Scientist: The target is a HEPN domain-containing protein from Morganellaceae: MADFYLQLRTNSMTLKNLETHEEYTAEGEFSSSRLIIGDFYVAQSLLVQLIDAMKLNVRLPLTTHHRIVIQALEKNEGGLSPVEVRLLEEITVAAFNHKLKKVIVSHDELPMPQRQAEELLENN

The starting antibody Fv is: VH: EVQLVQSGAEVKKPGESLKISCKGSGYTLSIIFLGWVRQMPGKGLEWMGIIQLISGITRYSPSFQGQVTISADKSITTAYLQWSSLKASDTAMYYCARSLLGLFFEYWGQGTLVTVSS VL: DIVMTQTPLSSPVTLGQPASISCRSSQSLMFLPNRYKLSWLQQRPGQPPRLLIYDSYNRASGVPDRFSGSGAGTDFTLKISRVEAEDVGVYYCMQSLFLTKTFGGGTKVEIK

A model of the two together, with the target as the first chain:
């Protein structure tokens, strides 16, 4: 089990392993003019690419379940709506092939230090 | 108010083509999915497939893959269900349903009755 | 393909009494711990289906609180605490774990 932090910006996402400090960024046209996620399938595909780059092997039947905190750093004015939160959860769970036991969506506008992200995963 | 309005009832002969429609109203097209559900006379519901309006991405039930075509015209918020050659076994009620996330269908159309007989 | 099995096929019930409908899936519908992708639909006679419950236990907008959903893993239940005349119809469960959906066979609720 490992802890991850997913940062979303307009058409860019970064997946960080909070234990090893390994991180990867991918870009693709998944945002719209109004929404951080406009194209569900492009966003999911990019996250799959980041997971594969980290060699997490989530497609194997007995792979461990992980924890992740997700944050939209753009197009998040006043926080995310319930529909937007659900969309982020659905994309992330699908990309990890359901190998997640905790998913937290942060409404904070600023990038979190690693300790803050770990505290969200521990306390929720 | 969200509404899904389907095209009217159809009476067809085997071998004929058919395209029925489902027109929705509302905003925020990027996350809207429209699905098609068949209900044969006296039978239960069968999921046929789903389309995301903005992208045109579709998924079909294995039972319907290659049997029907699902398409959309996002400029008029309309999804279509199409047969190239109808069979008598296609006689059924066809519902469209709308989902904001493709997960569950919170709005349903009134249904389109398709009757295929000689 | 995820097979959905509903029981009973028919549930005759006295007005004001509870009704309980069971749905079983061929594999776990767990999306996240304690969160399951199971919906319940109601189809009144001569009407299109209507969403009652999503994610196993959340009531859709406008659904009375006499309807409740519960269950975990592969076993799910829809309960109507006090059946009213307007509750007559066929109830379907639906799994949405993936984009490919499947329905249960339906349970007819009728007044005896």
């Amino acid at each position: 089990m490992a802890d991850f932090y997913l940062q979303l910006r307009t058409n860019s996402m970064t997946l960080k392993n909070l234990e090893t400090h390994e991180e990867y960024t991918a870009e693709g046209e998944f945002s719209s003019s109004r929404l951080i996620i406009g194209d569900f399938y492009v966003a999911q595909s990019l996250l799959v690419q980041l997971i594969d780059a980290m060699k997490l092997n989530v497609r194997l039947p007995l792979t461990t379940h992980h924890r992740i905190v997700i944050q939209a750093l753009e197009k998040n004015e006043g926080g995310l709506s319930p529909v937007e939160v659900r969309l982020l959860e659905e994309i992330t769970v699908a990309a990890f092939n359901h190998k997640l036991k905790k998913v937290i969506v942060s409404h904070d506008e600023l990038p979190m230090p690693q300790r803050q992200a770990e505290e969200l995963l521990e306390n929720n | 108010e969200v509404q899904l309005v389907q095209s009217g009832a159809e009476v067809k002969k085997p071998g004929e083509s058919l395209k029925i429609s489902c027109k929705g109203s509302g905003y925020t097209l990027s996350i809207i999915f429209l699905g098609w559900v068949r209900q044969m006379p006296g039978k239960g519901l069968e999921w046929m497939g789903i389309i995301q309006l903005i992208s045109g991405i579709t998924r079909y039930s294995p039972s319907f893959q290659g049997q029907v075509t699902i398409s959309a015209d996002k400029s008029i918020t309309t999804a279509y269900l199409q047969w190239s050659s109808l069979k008598a076994s296609d006689t059924a009620m066809y519902y469209c349903a709308r989902s904001l996330l493709g997960l569950f269908f919170e709005y349903w159309g009134q249904g389109t009755l398709v009757t295929v007989s000689s | 393909d995820i097979v959905m099995t509903q029981t009973p096929l028919s549930s005759p019930v006295t007005l004001g009494q509870p009704a309980s409908i069971s749905c079983r899936s061929s594999q776990s519908l767990m999306f996240l711990p304690n969160r399951y992708k199971l919906s319940w639909l109601q189809q009144r006679p001569g009407q299109p289906p209507r969403l009652l419950i999503y994610d196993s236990y959340n009531r859709a907008s406008g659904v009375p609180d006499r309807f409740s959903g519960s269950g975990a893993g592969t076993d799910f239940t829809l309960k109507i605490s006090r059946v009213e005349a307007e509750d007559v119809g066929v109830y379907y469960c639906m799994q949405s774990l993936f984009l490919t959906k499947t329905f249960g066979g339906g349970t007819k609720v009728e007044i005896k």

Where do they meet?

Colleague: Mainly on the target's helical residues Y41, R86, L87, E89, E90 and V93, and on loops around G38 and H98. Binder residues carry HC or LC for heavy or light chain, each numbered sequentially. All structures and outcomes here are predictions, so experiments might show something different.

Scientist: The first step is HC S30N + LC K37G. The serine touches target G38, and the lysine forms a salt bridge with target E90. Is that neutral for binding?

Colleague: No, it's predicted to be very detrimental, and no reliable pose emerges. Losing the salt bridge may matter, but the two effects can't be separated.

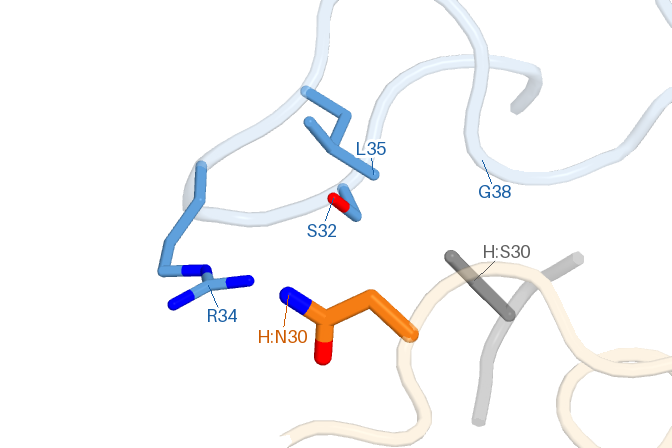
HC S30N near target L35 and G38, with the old side chain gray, the new one orange and target residues blue. Only one of the repeated predictions is pictured each time, with dashes for its possible hydrogen bonds; only those that persist from model to model count as bonds in the text.

Scientist: LC L32 rests against target V93, L100 and V103. Is binding stronger or weaker with LC L32M?

Colleague: Weaker, as modelled. Methionine keeps target V103 and reaches E89, but leaves V93 and L100. Leucine's shape probably suits this hydrophobic patch better.

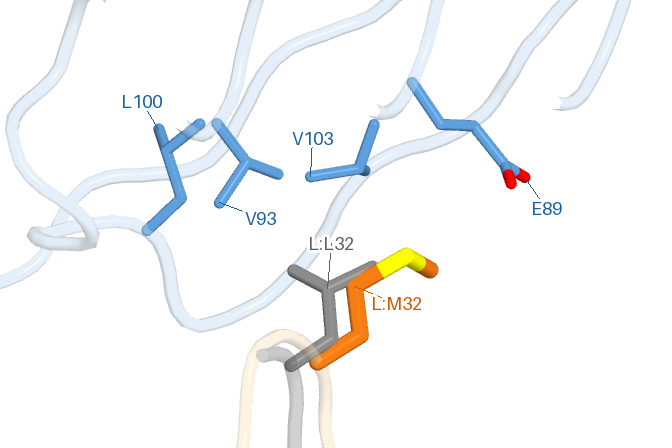
LC L32M beside target E89, V93, L100 and V103.

Scientist: LC R35 pairs with target E89, close to the like-charged R86, while LC L99 has no steady contact. Predict the consequence of LC R35Y + L99Y.

Colleague: Probably much weaker engagement, with no dependable pose. Removing the charge pair could contribute, as could either ring's bulk.

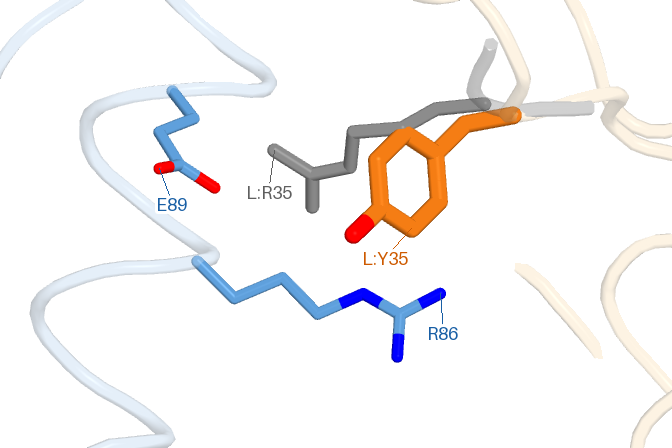
LC R35Y beside target R86 and E89.

Scientist: HC I57 touches target Y41, and HC L103 lies against target R86 and E90. Weaker or stronger with HC I57G + L103P?

Colleague: Stronger in the prediction, so this becomes the parent. Glycine only grazes target Y41 and proline has no steady contact. However, HC Q52 gains hydrogen bonds to the target backbone at G38 and F40, and HC I31 reaches target V83. The loops may settle differently, though neither substitution alone can be credited.

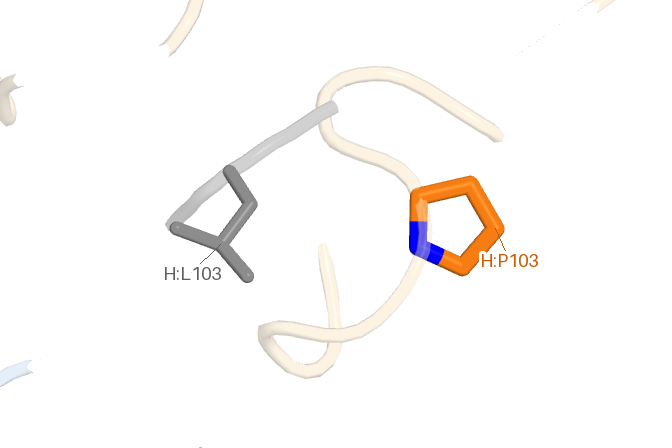
HC L103P, with the old binder laid onto the new pose and no target residue close enough to draw.

Scientist: Back to the leucine on target V93, L100 and V103. Does LC L32F make a better or worse binder?

Colleague: A far worse one, by prediction, and it can't be placed confidently. The rigid ring may be too bulky for that patch.

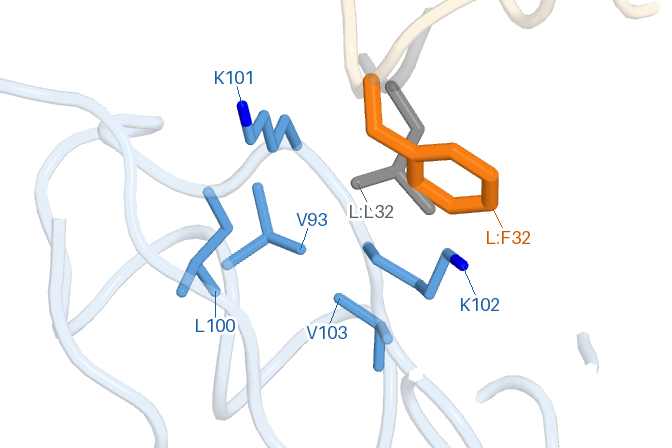
LC L32F near target V93, L100 and V103.

Scientist: LC F98 touches target H98, and in this parent LC L99 meets target F40 and Y41. Is LC F98S + L99Q neutral?

Colleague: No, it's computed to be highly beneficial, and both are carried forward. Serine makes no steady contact and glutamine just brushes target Q44. Elsewhere, HC Q52 meets target F40, HC L101 regains target R86, and LC R35 and K37 are no longer close to that arginine. The gain may be indirect, through better packing and less repulsion.

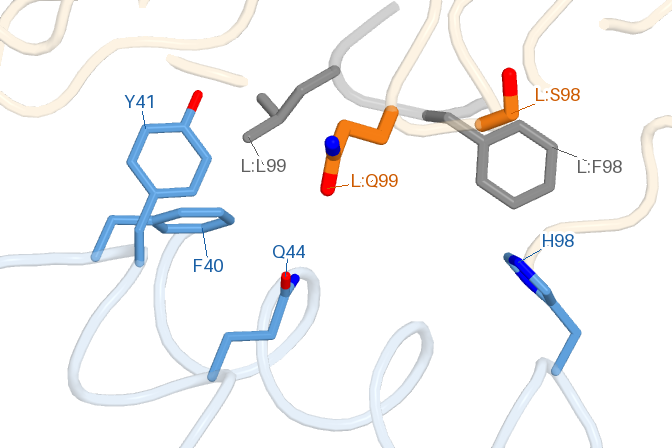
LC F98S + L99Q with target F40, Y41, Q44 and H98.

Scientist: HC S55 sits against target D39. Pick the word for binding with HC S55R: stronger or weaker?

Colleague: Much weaker, as modelled. Arginine adds a salt bridge to target D39 and hydrogen bonds to the target backbone at E29 and S31. Yet HC I31 loses target L35, and HC Q52 loses its packing against target F40. Accommodating the long side chain may cost more than its bonds return.

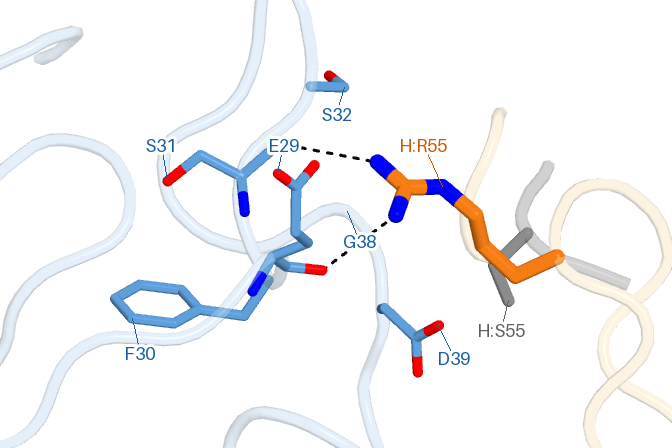
HC S55R among target E29, S31, G38 and D39.

Scientist: HC L101, in CDR-H3, lies across target R86, L87 and E90. What do you predict for HC L101D?

Colleague: Probably weaker engagement. Aspartate touches target V83 and R86 but gives up L87 and E90, and forms no salt bridge. Leucine's nonpolar fit seems more useful here than a negative charge.

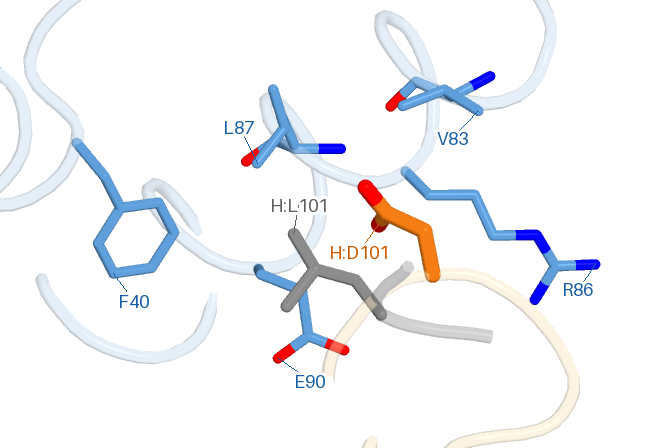
HC L101D facing target V83, R86, L87 and E90.

Scientist: And with HC L101I replacing that same leucine, weaker or stronger?

Colleague: Predicted weaker. Isoleucine still touches target R86, L87 and E90, although HC Q52 stops packing against target F40. Branching nearer the backbone may shift the fit, so hydrophobicity alone seems insufficient.

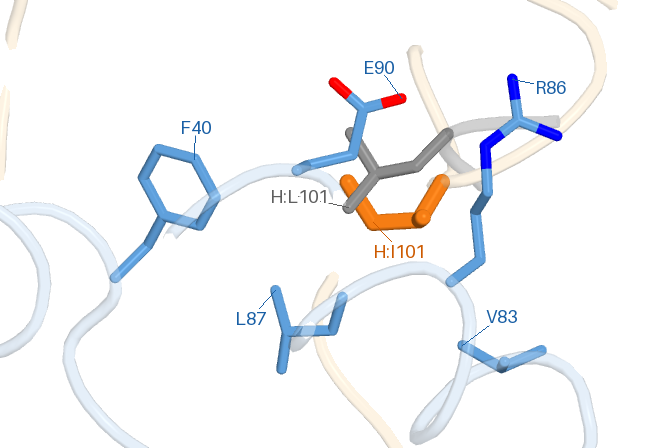
HC L101I with target F40, R86, L87 and E90.

Scientist: The backbone of HC L100 hydrogen-bonds to target R86, and LC P33 touches target K101. Is HC L100D + LC P33Y a better or worse binder?

Colleague: Worse, by prediction. Aspartate forms a salt bridge with target R86 and HC L101 takes over the backbone bond, but tyrosine hardly reaches target K101. Losing proline's packing or rigidity may outweigh the charge pair, though neither substitution is isolated.

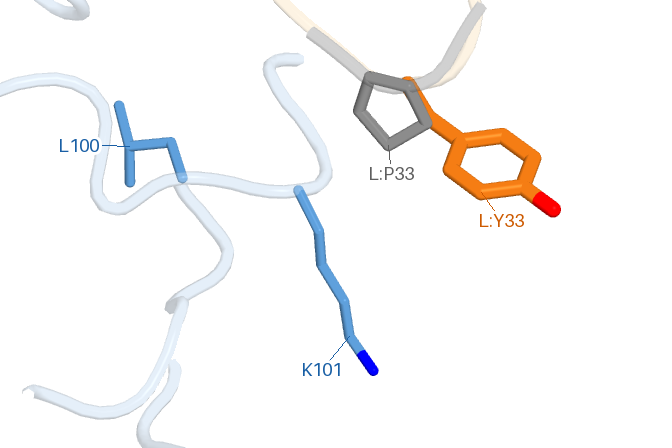
LC P33Y beside target L100 and K101.

Scientist: HC I54 grazes target L35 and G38, while HC S55 contacts target D39. Is HC I54L + S55D neutral?

Colleague: No, it's expected to be strongly detrimental, with no trustworthy pose. The aspartate could repel target D39, but the leucine may also contribute.

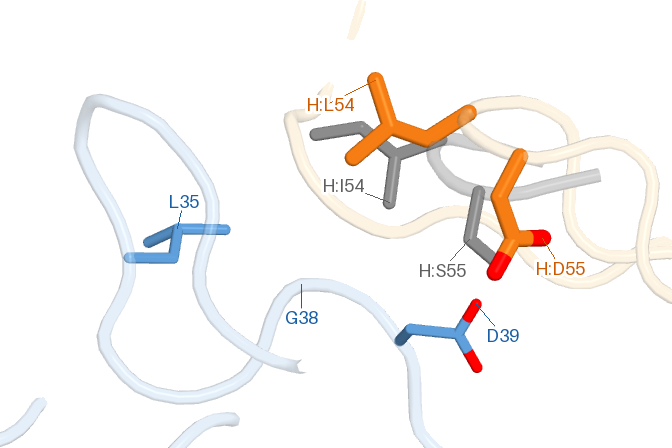
HC I54L + S55D near target L35, G38 and D39.

Scientist: LC S98 has no steady partner. Does LC S98F make binding stronger or weaker?

Colleague: Stronger, as computed, making this the parent. The restored ring lies against target H98, while LC Q99 gains packing against target F40 and a hydrogen bond to the backbone of target E90. This suggests that LC L99Q drives the earlier paired gain.

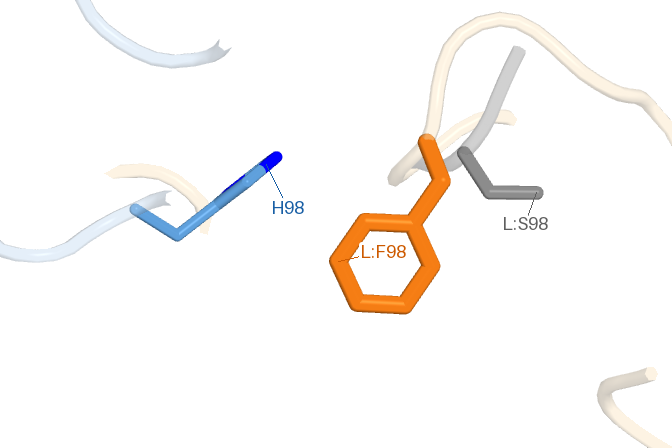
LC S98F beside target H98.

Scientist: LC F31 rests on target E89, E90 and V93. Predict the effect of LC F31Y.

Colleague: Probably much weaker engagement. Tyrosine hydrogen-bonds to target E90 and to the target backbone at E89 and E90, while LC Q99 loses its bond to that backbone. The hydroxyl may be costly to bury, or may displace the glutamine.

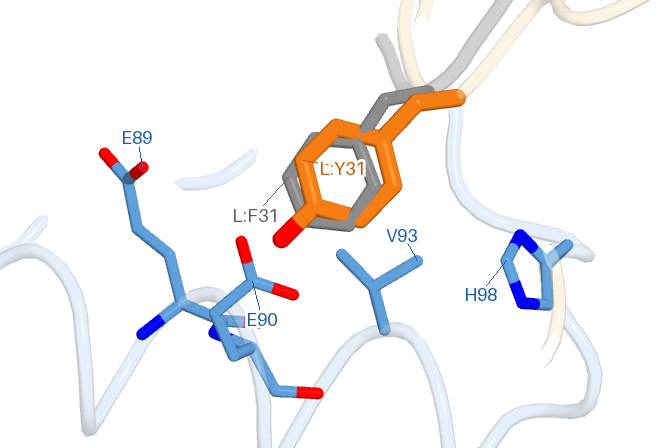
LC F31Y with target E89, E90, V93 and H98.

Scientist: HC L101 now touches target R86, and LC L32 still covers target V93, L100 and V103. Weaker or stronger with HC L101I + LC L32K?

Colleague: Far weaker in the prediction, without a reliable pose. The isoleucine is unfavorable alone in an earlier parent, and lysine's charge probably suits the hydrophobic patch poorly.

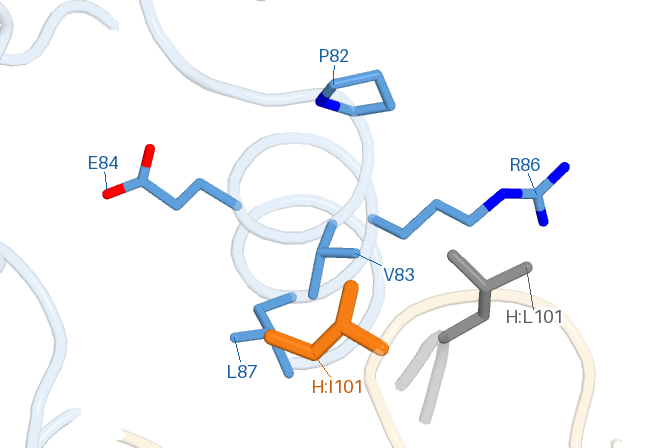
HC L101I laid onto the earlier design's pose, near target V83, R86 and L87.

Scientist: LC L97 contacts target H98. Does LC L97W give a better or worse binder?

Colleague: Far worse, as modelled. Tryptophan still touches target H98, but LC Q99 loses its bond to the backbone of target E90. The larger ring may disturb CDR-L3.

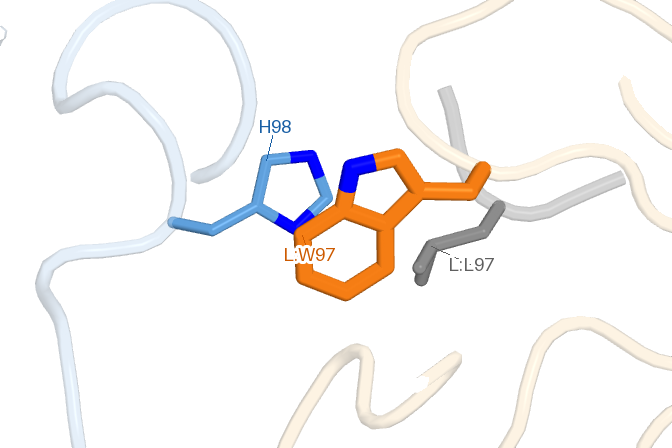
LC L97W beside target H98.

Scientist: Which design ranks highest overall?

Colleague: The one carrying HC I57G + HC L103P + LC L99Q, with a confidently modelled interface and far better predicted binding than the start: VH: EVQLVQSGAEVKKPGESLKISCKGSGYTLSIIFLGWVRQMPGKGLEWMGIIQLISGGTRYSPSFQGQVTISADKSITTAYLQWSSLKASDTAMYYCARSLLGPFFEYWGQGTLVTVSS VL: DIVMTQTPLSSPVTLGQPASISCRSSQSLMFLPNRYKLSWLQQRPGQPPRLLIYDSYNRASGVPDRFSGSGAGTDFTLKISRVEAEDVGVYYCMQSLFQTKTFGGGTKVEIK

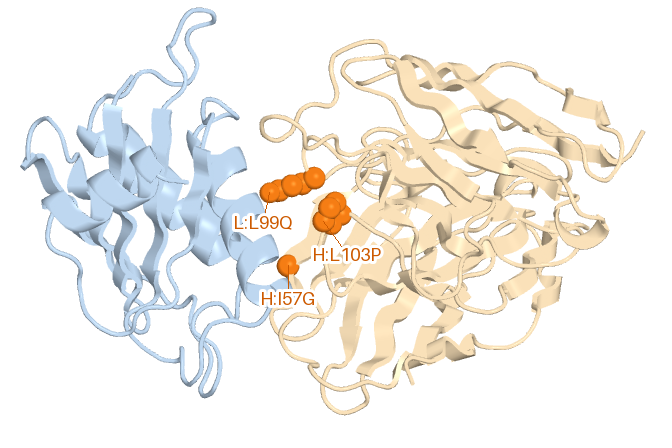
The final complex, with the target pale blue, the binder pale orange and side chains that differ from the start as orange spheres.

Scientist: So what does this target want from a binder?

Colleague: The predictions favor closely fitting nonpolar side chains: LC F31 and L32 around target V93, HC L101 against target R86, and LC L97 and F98 against target H98. The favored design also keeps salt bridges from LC R35, K37 and D55 to target E89, E90 and R86, respectively. Glutamines HC Q52 and LC Q99 bond to the target backbone, while HC G57 and P103 are supported only as a pair.

They disfavor extra bulk at LC L32, LC L97 and HC S55, a hydroxyl on LC F31, and charge or altered branching at HC L101. A new hydrogen bond or salt bridge seems a poor trade when it disturbs the surrounding fit.